The starting design was a 121-residue nanobody modelled against a zinc-binding domain-containing protein from Sphingosinicellaceae.

Target sequence: MPERKFPDTWVHQHRVHDAGLLGYTVELTCPGCGRVRGFDPYALWWLFEQRGWDDRLKHVPRRFRCTPCYIARRRVVRPTLRITNDPATDDTLKRPDALTWKKSVKRRQT

Starting nanobody: QVQLQESGGGLVQAGGSLRLSCAASGRTDSIVSVGWFRQAPGKEREFVAAISWRGSSTNYADSVKGRFTISRDNAKNTVYLQMNSLKPEDTAVYYCAANSYRDRAGYYAYWGQGTQVTVSS

Predicted complex (target, then binder):
Amino acid sequence: MPERKFPDTWVHQHRVHDAGLLGYTVELTCPGCGRVRGFDPYALWWLFEQRGWDDRLKHVPRRFRCTPCYIARRRVVRPTLRITNDPATDDTLKRPDALTWKKSVKRRQT
Amino acid sequence: QVQLQESGGGLVQAGGSLRLSCAASGRTDSIVSVGWFRQAPGKEREFVAAISWRGSSTNYADSVKGRFTISRDNAKNTVYLQMNSLKPEDTAVYYCAANSYRDRAGYYAYWGQGTQVTVSS
């Protein structure tokens, strides 16, 4: 399996779309219960695109709460975020088709 | 199916330079990014650098920033790693790897066989 090391400064300066360009998993971890969700970056980007949300990585955690923590204790717990080379594990979101992704890459180039 | 072949490894003195190449063949249109990894004897394999196949995104390990430059030539389906100011601790087998849109993110499905880089003092 590939090894990885991603500095926190990369996260603060980049978007979900950039994680898609490099094929990185966006990993959200609940600090309350430790639940981990590894998101496919293309599916996560597409969710944000459809919702009209700013996809800067530093803003991603604010769109999520830990559902188990909310159900059990009525606490809104926001996740922490890492970028990894581990395979994505979340299957609740679907990727856009390849053409939609390709068009987004062209659109963001100058 | 994507095949990757590294080349350009060898022996070099500290302070010297090498350029590694990673030539891709097969279904190259599905590649999302190419990364370089290295593994020294007795150490874990570590990330070195990555470049998007399209667009202009790169990422570098802290240990190589400012010394190594990753680039690509899409006409040749080749990714390069220019390694300058080499140090003995850069000695390792260097691998290129690719992921594709058809595979899960984070998963490097395609790997080269590796090329040895040895930096002598």
């Amino acid at each position: 399996m590939p090894e990885r090391k991603f500095p926190d400064t990369w996260v603060h300066q980049h978007r979900v779309h950039d994680a898609g360009l490099l094929g990185y998993t966006v990993e959200l971890t609940c600090p309350g219960c430790g639940r981990v969700r590894g998101f496919d970056p293309y599916a996560l980007w597409w969710l944000f695109e459809q919702r009209g949300w700013d996809d800067r990585l530093k803003h991603v955690p604010r769109r999520f709460r830990c559902t188990p923590c909310y159900i059990a204790r009525r606490r809104v717990v926001r996740p922490t975020l890492r970028i990894t080379n581990d395979p994505a594990t979340d299957d609740t979101l679907k990727r856009p088709d390849a053409l939609t992704w390709k068009k987004s890459v062209k659109r963001r180039q100058t | 199916q994507v095949q990757l072949q590294e080349s350009g490894g060898g022996l070099v003195q500290a302070g010297g330079s090498l350029r590694l190449s990673c030539a891709a063949s097969g279904r190259t249109d599905s590649i999302v990014s190419v990364g370089w990894f290295r593994q020294a004897p007795g150490k874990e394999r570590e990330f070195v650098a990555a470049i998007s196949w399209r667009g202009s995104s790169t990422n570098y390990a802290d240990s190589v920033k400012g010394r190594f430059t990753i680039s690509r030539d899409n006409a040749k389906n080749t990714v390069y790693l220019q390694m300058n100011s080499l140090k003995p601790e850069d000695t390792a087998v260097y691998y290129c790897a690719a992921n594709s849109y058809r595979d899960r993110a984070g998963y490097y499905a395609y790997w080269g066989q590796g090329t040895q880089v040895t930096v002598s003092s």

All three binding loops reached the target (numbering is sequential along each chain, not by an antibody scheme). In CDR1, S33 hydrogen-bonded to the backbone of target L22. In CDR2, S52 and S57 rested on target L21, and N59 bonded to target Y24. In CDR3, Y101 lay against target Y42, R95, A98 and W101, while A105 and G106 made main-chain hydrogen bonds. All structures and binding effects here were computed, and only experiments could confirm them.

## Trial 1: Y107E

Binder Y107, in CDR3, grazed target N85 and P87. Replacing it with glutamate did essentially nothing to predicted binding, and the starting design remained the baseline. E107 kept only a faint contact with target N85, suggesting that the ring had contributed little.

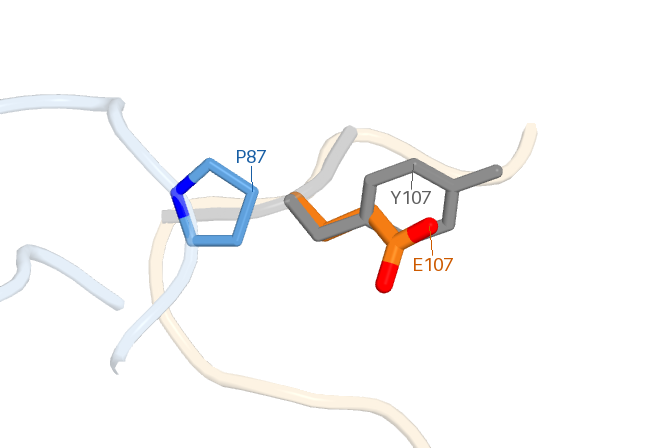
Y107E near target P87, with the old side chain gray, the new one orange and the target blue. Dashes in these pictures mark polar contacts in a single prediction; the text follows the consensus of the predictions, so the two can differ.

## Trial 2: G106K

Lysine replaced CDR3 residue G106, whose backbone bonded to that of target G23. The predicted result was a setback. K106 found no steady partner, and binder D103 and A105 lost their backbone bonds to target R95 and A88, respectively. Binder R104 also came against the like-charged target R95. Adding a side chain apparently disturbed the surrounding loop.

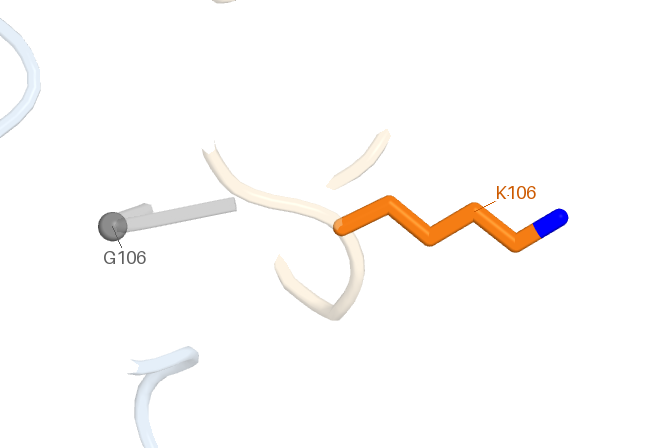
G106K, with the old binder laid onto the new pose and no target residue near enough to draw.

## Trial 3: G106Y

The same glycine, with its bond to target G23, was changed to tyrosine. G106Y weakened predicted binding. The ring lay on target D40 and binder F47 reached target F6, but the backbone bonds to target G23 and A88 disappeared. Since two dissimilar side chains cost the same bonds, the loop probably depended on glycine's size or conformational freedom.

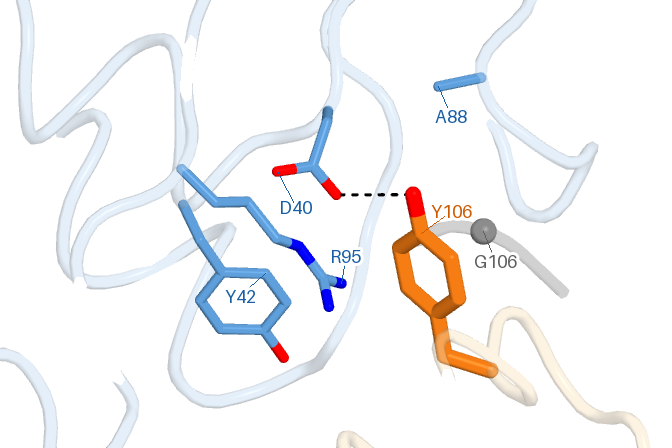
G106Y near target D40, Y42, A88 and R95, with the old binder laid onto the new pose.

## Trial 4: Y108H

Binder Y108, in CDR3, lightly touched target L22, Y24 and N85. Following its substitution by histidine, the complex showed greatly impaired binding in the prediction. No reliable pose emerged. Such light contacts did not explain the loss, although the tyrosine may have supported the loop's shape.

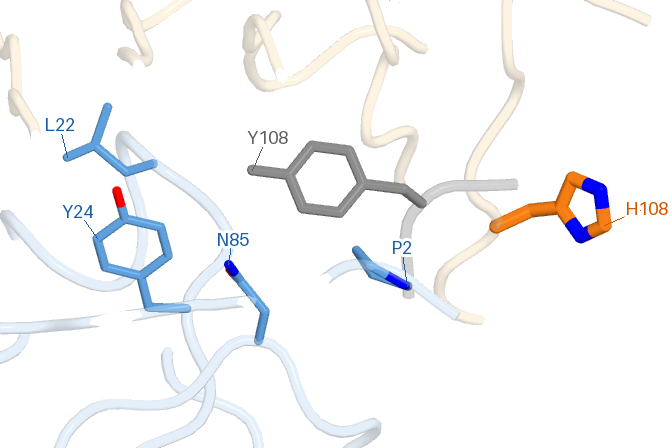
Y108H laid onto the earlier pose, near target P2, L22, Y24 and N85.

## Trial 5: G55P

Proline replaced G55, a CDR2 residue that just reached target V105 and Q109. Relative to the baseline, the variant sharply reduced predicted binding and could not be placed with confidence. Proline restricts the backbone and lacks an amide hydrogen, and either property could have distorted the loop.

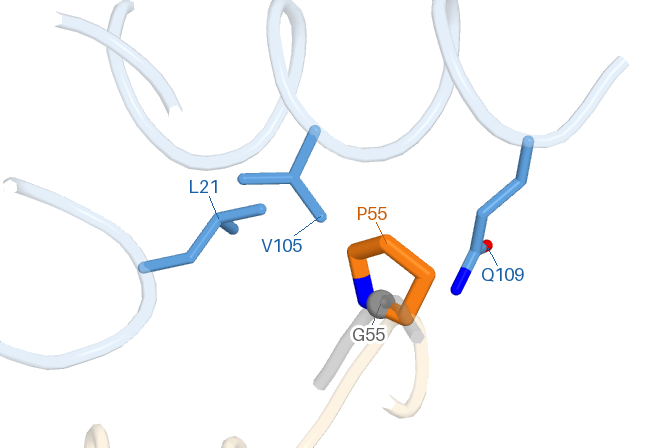
G55P beside target L21, V105 and Q109.

## Trial 6: R104K

CDR3 residue R104, which brushed target A88 and R95, became lysine. In the model, this amounted to a neutral change. K104 made similarly faint contacts, now including target P87, and binder F47 met target F6. Exchanging one long cation for another probably mattered little at so loosely engaged a position.

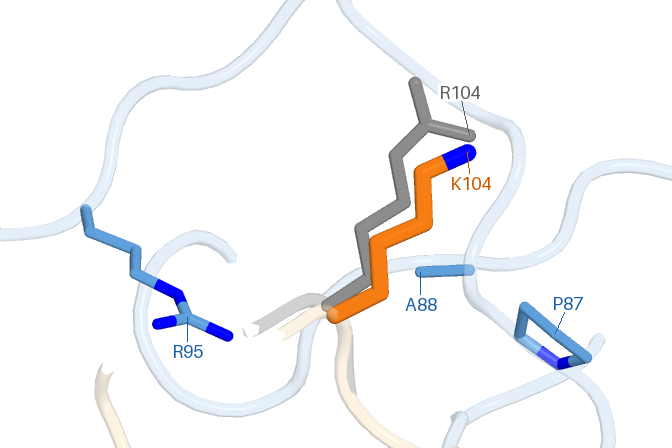
R104K beside target P87, A88 and R95.

## Trial 7: G55L

Binder G55, in marginal contact with target V105 and Q109, was changed to leucine. G55L strengthened predicted binding and became the baseline. L55 nestled against target L21, V105, R108 and Q109, and binder R54 also met target V105, although binder S57 loosened from target L22. Leucine probably buried nonpolar surface on these helical residues, including the hydrocarbon stems of arginine and glutamine, without constraining the backbone as proline would.

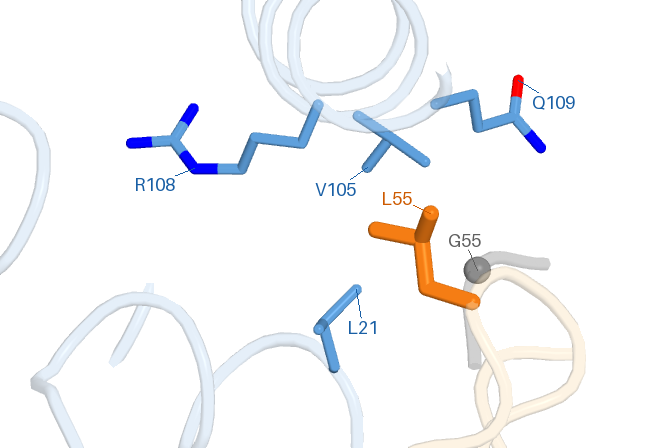
G55L among target L21, V105, R108 and Q109.

## Trial 8: S52M

Binder S52, in CDR2, rested on target L21. After its replacement by methionine, modelled binding was severely impaired, with no dependable pose. The short serine already reached the target, so a longer side chain probably had no room, however well its nonpolar character matched leucine.

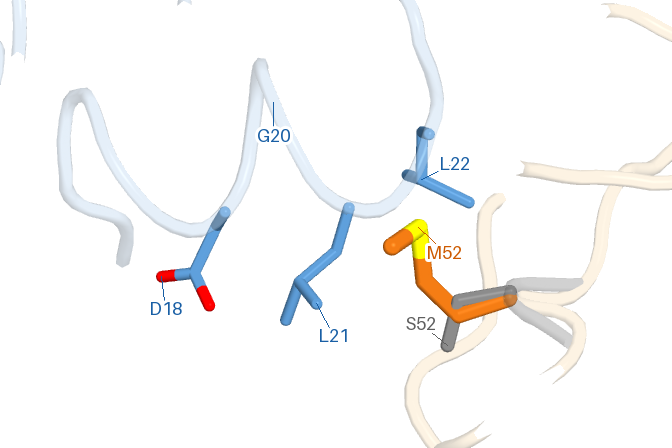
S52M laid onto the earlier pose, near target D18, G20, L21 and L22.

## Trial 9: N99K

Lysine replaced N99, a CDR3 residue bonded to the backbone of target L22. The effect was to improve predicted binding, and N99K joined G55L in the baseline. K99 kept that bond, lay against target G23, and added bonds to the G23 backbone and target N85, while binder V32 lost contact with target L21. Lysine's reach and its ammonium group probably allowed it to serve several acceptors at once.

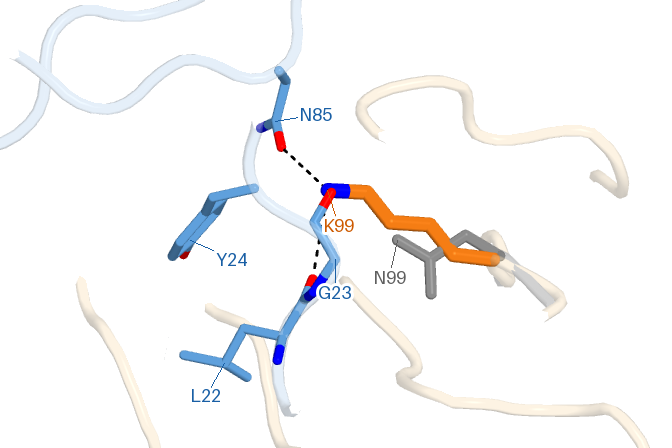
N99K beside target L22, G23, Y24 and N85.

## Trial 10: A105K

Binder A105, in CDR3, sat against target D40 and P41 and shared a backbone bond with target A88. Substituting lysine was a large predicted setback that left the pose uncertain. The nearby aspartate offered an opposite charge, but the space was probably too tight for lysine.

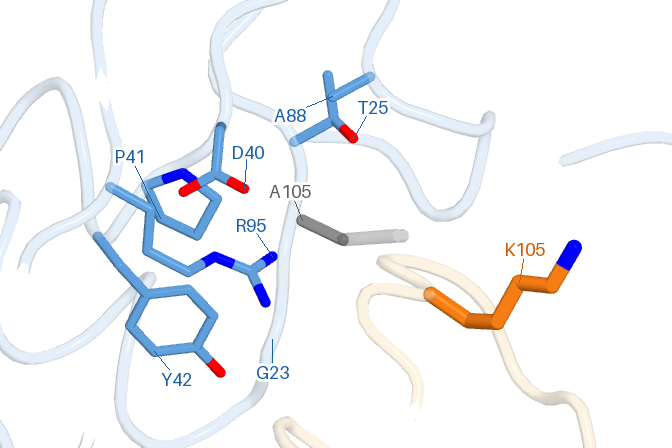
A105K laid onto the earlier pose, with target residues including D40, P41 and A88.

## Trial 11: A105P

Proline replaced the same alanine, beside target D40, P41 and A88. A105P greatly weakened computed binding. P105 touched all three residues, but the backbone bond to A88 was gone. Proline cannot donate such a bond, and packing apparently did not compensate.

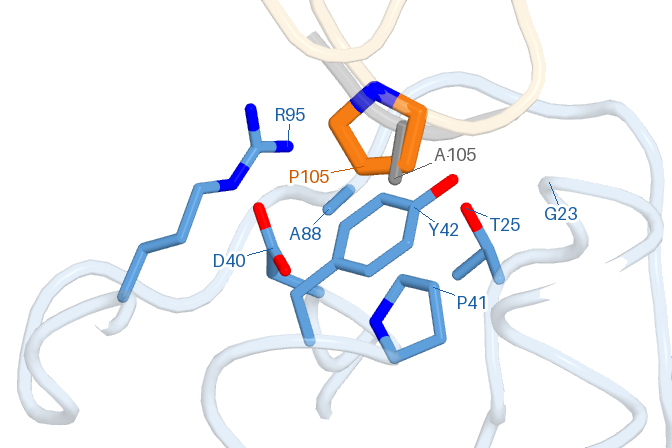
A105P among target residues including T25, D40, P41 and A88.

## Trial 12: S33D

Binder S33, in CDR1, lay against target L22 and bonded to its backbone. Following S33D, the complex showed far poorer predicted binding. The pose shifted and D33 scarcely reached L22. Binder V32 and L55 settled onto that leucine, but L55 left target V105 and R108, and binder S52 left target L21. The serine probably donated its hydrogen bond to a carbonyl, which a charged carboxylate cannot do.

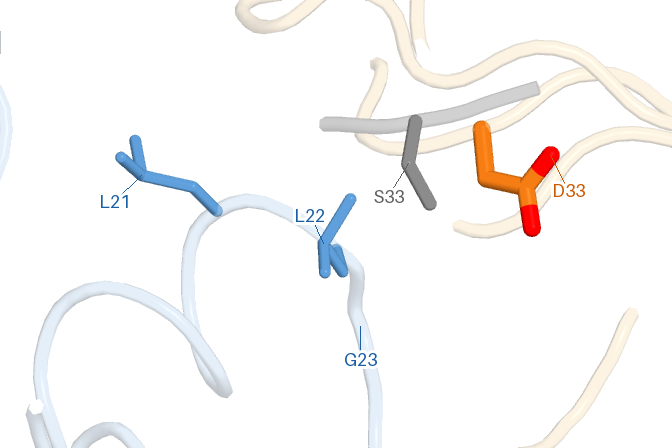
S33D beside target L21, L22 and G23.

## Trial 13: S57Y

CDR2 residue S57, by now only skimming target L21 and L22, became tyrosine. This made essentially no difference to predicted binding, and the baseline stood. Y57 nevertheless lay against target H14, D18 and L21 and bonded to target R108. The contacts did not explain the result, though the cost of accommodating the ring may have offset them.

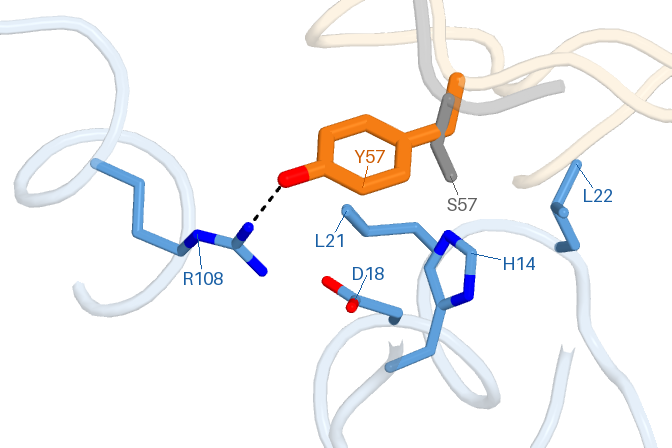
S57Y among target H14, D18, L21, L22 and R108.

## Trial 14: S57V

Valine replaced the same serine at the edge of target L21 and L22. The computed outcome was an improvement, and S57V entered the baseline. V57 fitted against target D18 and L22, and binder Y107 settled on target P87. A compact, branched side chain probably covered the leucine more effectively than serine or tyrosine.

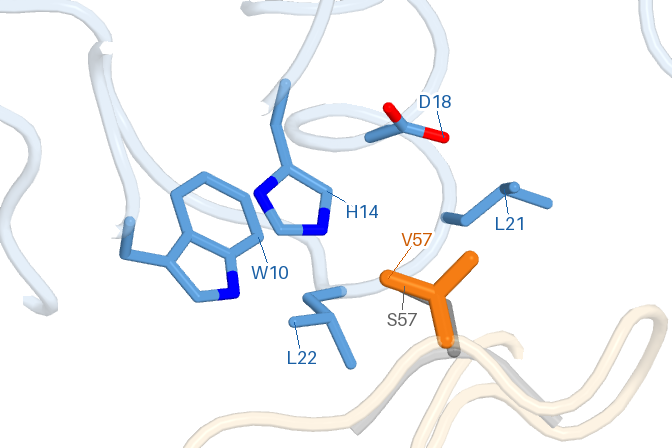
S57V among target W10, H14, D18, L21 and L22.

## Trial 15: S33G

Glycine replaced binder S33, which still touched target L22 and bonded to its backbone. S33G weakened modelled binding. G33 merely grazed target L21, and binder Y107 and Y108 lost their packing against target P87 and N85, respectively. Both substitutions at this position removed the bond to L22, suggesting that the hydroxyl mattered and smallness alone was insufficient.

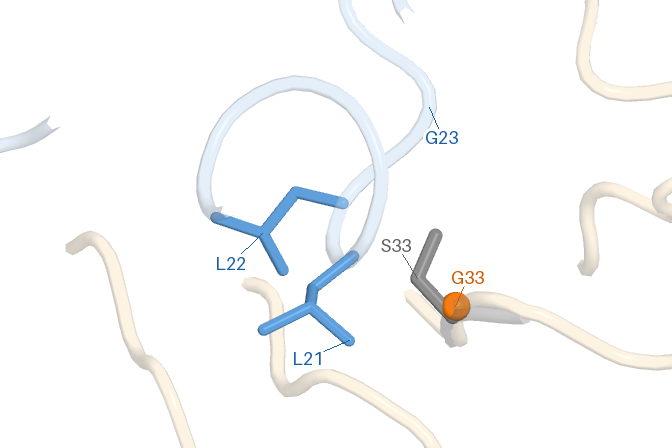
S33G beside target L21, L22 and G23.

## Trial 16: N59E

Binder N59, in CDR2, leaned on target W10 and bonded to target Y24. With glutamate in its place, the complex showed impaired predicted binding. E59 kept both contacts and added target F6, while binder Y108 loosened from target N85. The local contacts offered no explanation, but partly burying a charge among aromatic rings may have been costly.

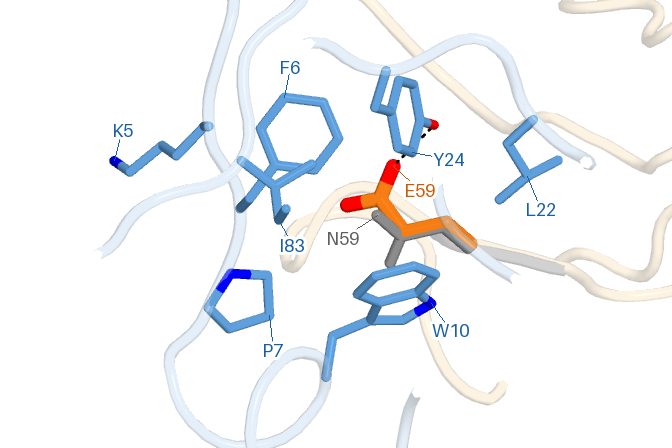
N59E among target residues including F6, W10 and Y24.

## The resulting design

The best design carried G55L, N99K and S57V. It had a confidently modelled interface and was predicted to bind far better than the start.

Final sequence: QVQLQESGGGLVQAGGSLRLSCAASGRTDSIVSVGWFRQAPGKEREFVAAISWRLSVTNYADSVKGRFTISRDNAKNTVYLQMNSLKPEDTAVYYCAAKSYRDRAGYYAYWGQGTQVTVSS

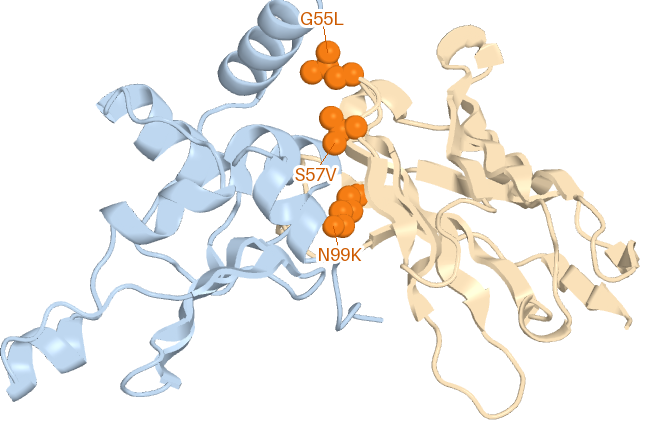
The final complex, with the target pale blue, the binder pale orange and the G55L, N99K and S57V side chains as orange spheres.

The predictions favored a binder that covered target L21 and L22 and hydrogen-bonded to the backbone at L22 and G23. On the binder, this meant aliphatic side chains at 55 and 57, a small residue at 52, a hydroxyl at 33, a long hydrogen-bond donor at 99 and a neutral amide at 59. CDR3 fared best with alanine at 105, glycine at 106 and tyrosine at 108. Binder Y101 made extensive contacts but was never varied, while positions 104 and 107 each tolerated the one substitution tried.

The predictions disfavored proline at binder positions 55 and 105, bulk at 52, 105 and 106, and negative charge at 33 and 59. Larger side chains helped where there appeared to be room and the existing hydrogen bonds to the target's backbone survived, but extra contacts alone did not ensure a predicted gain.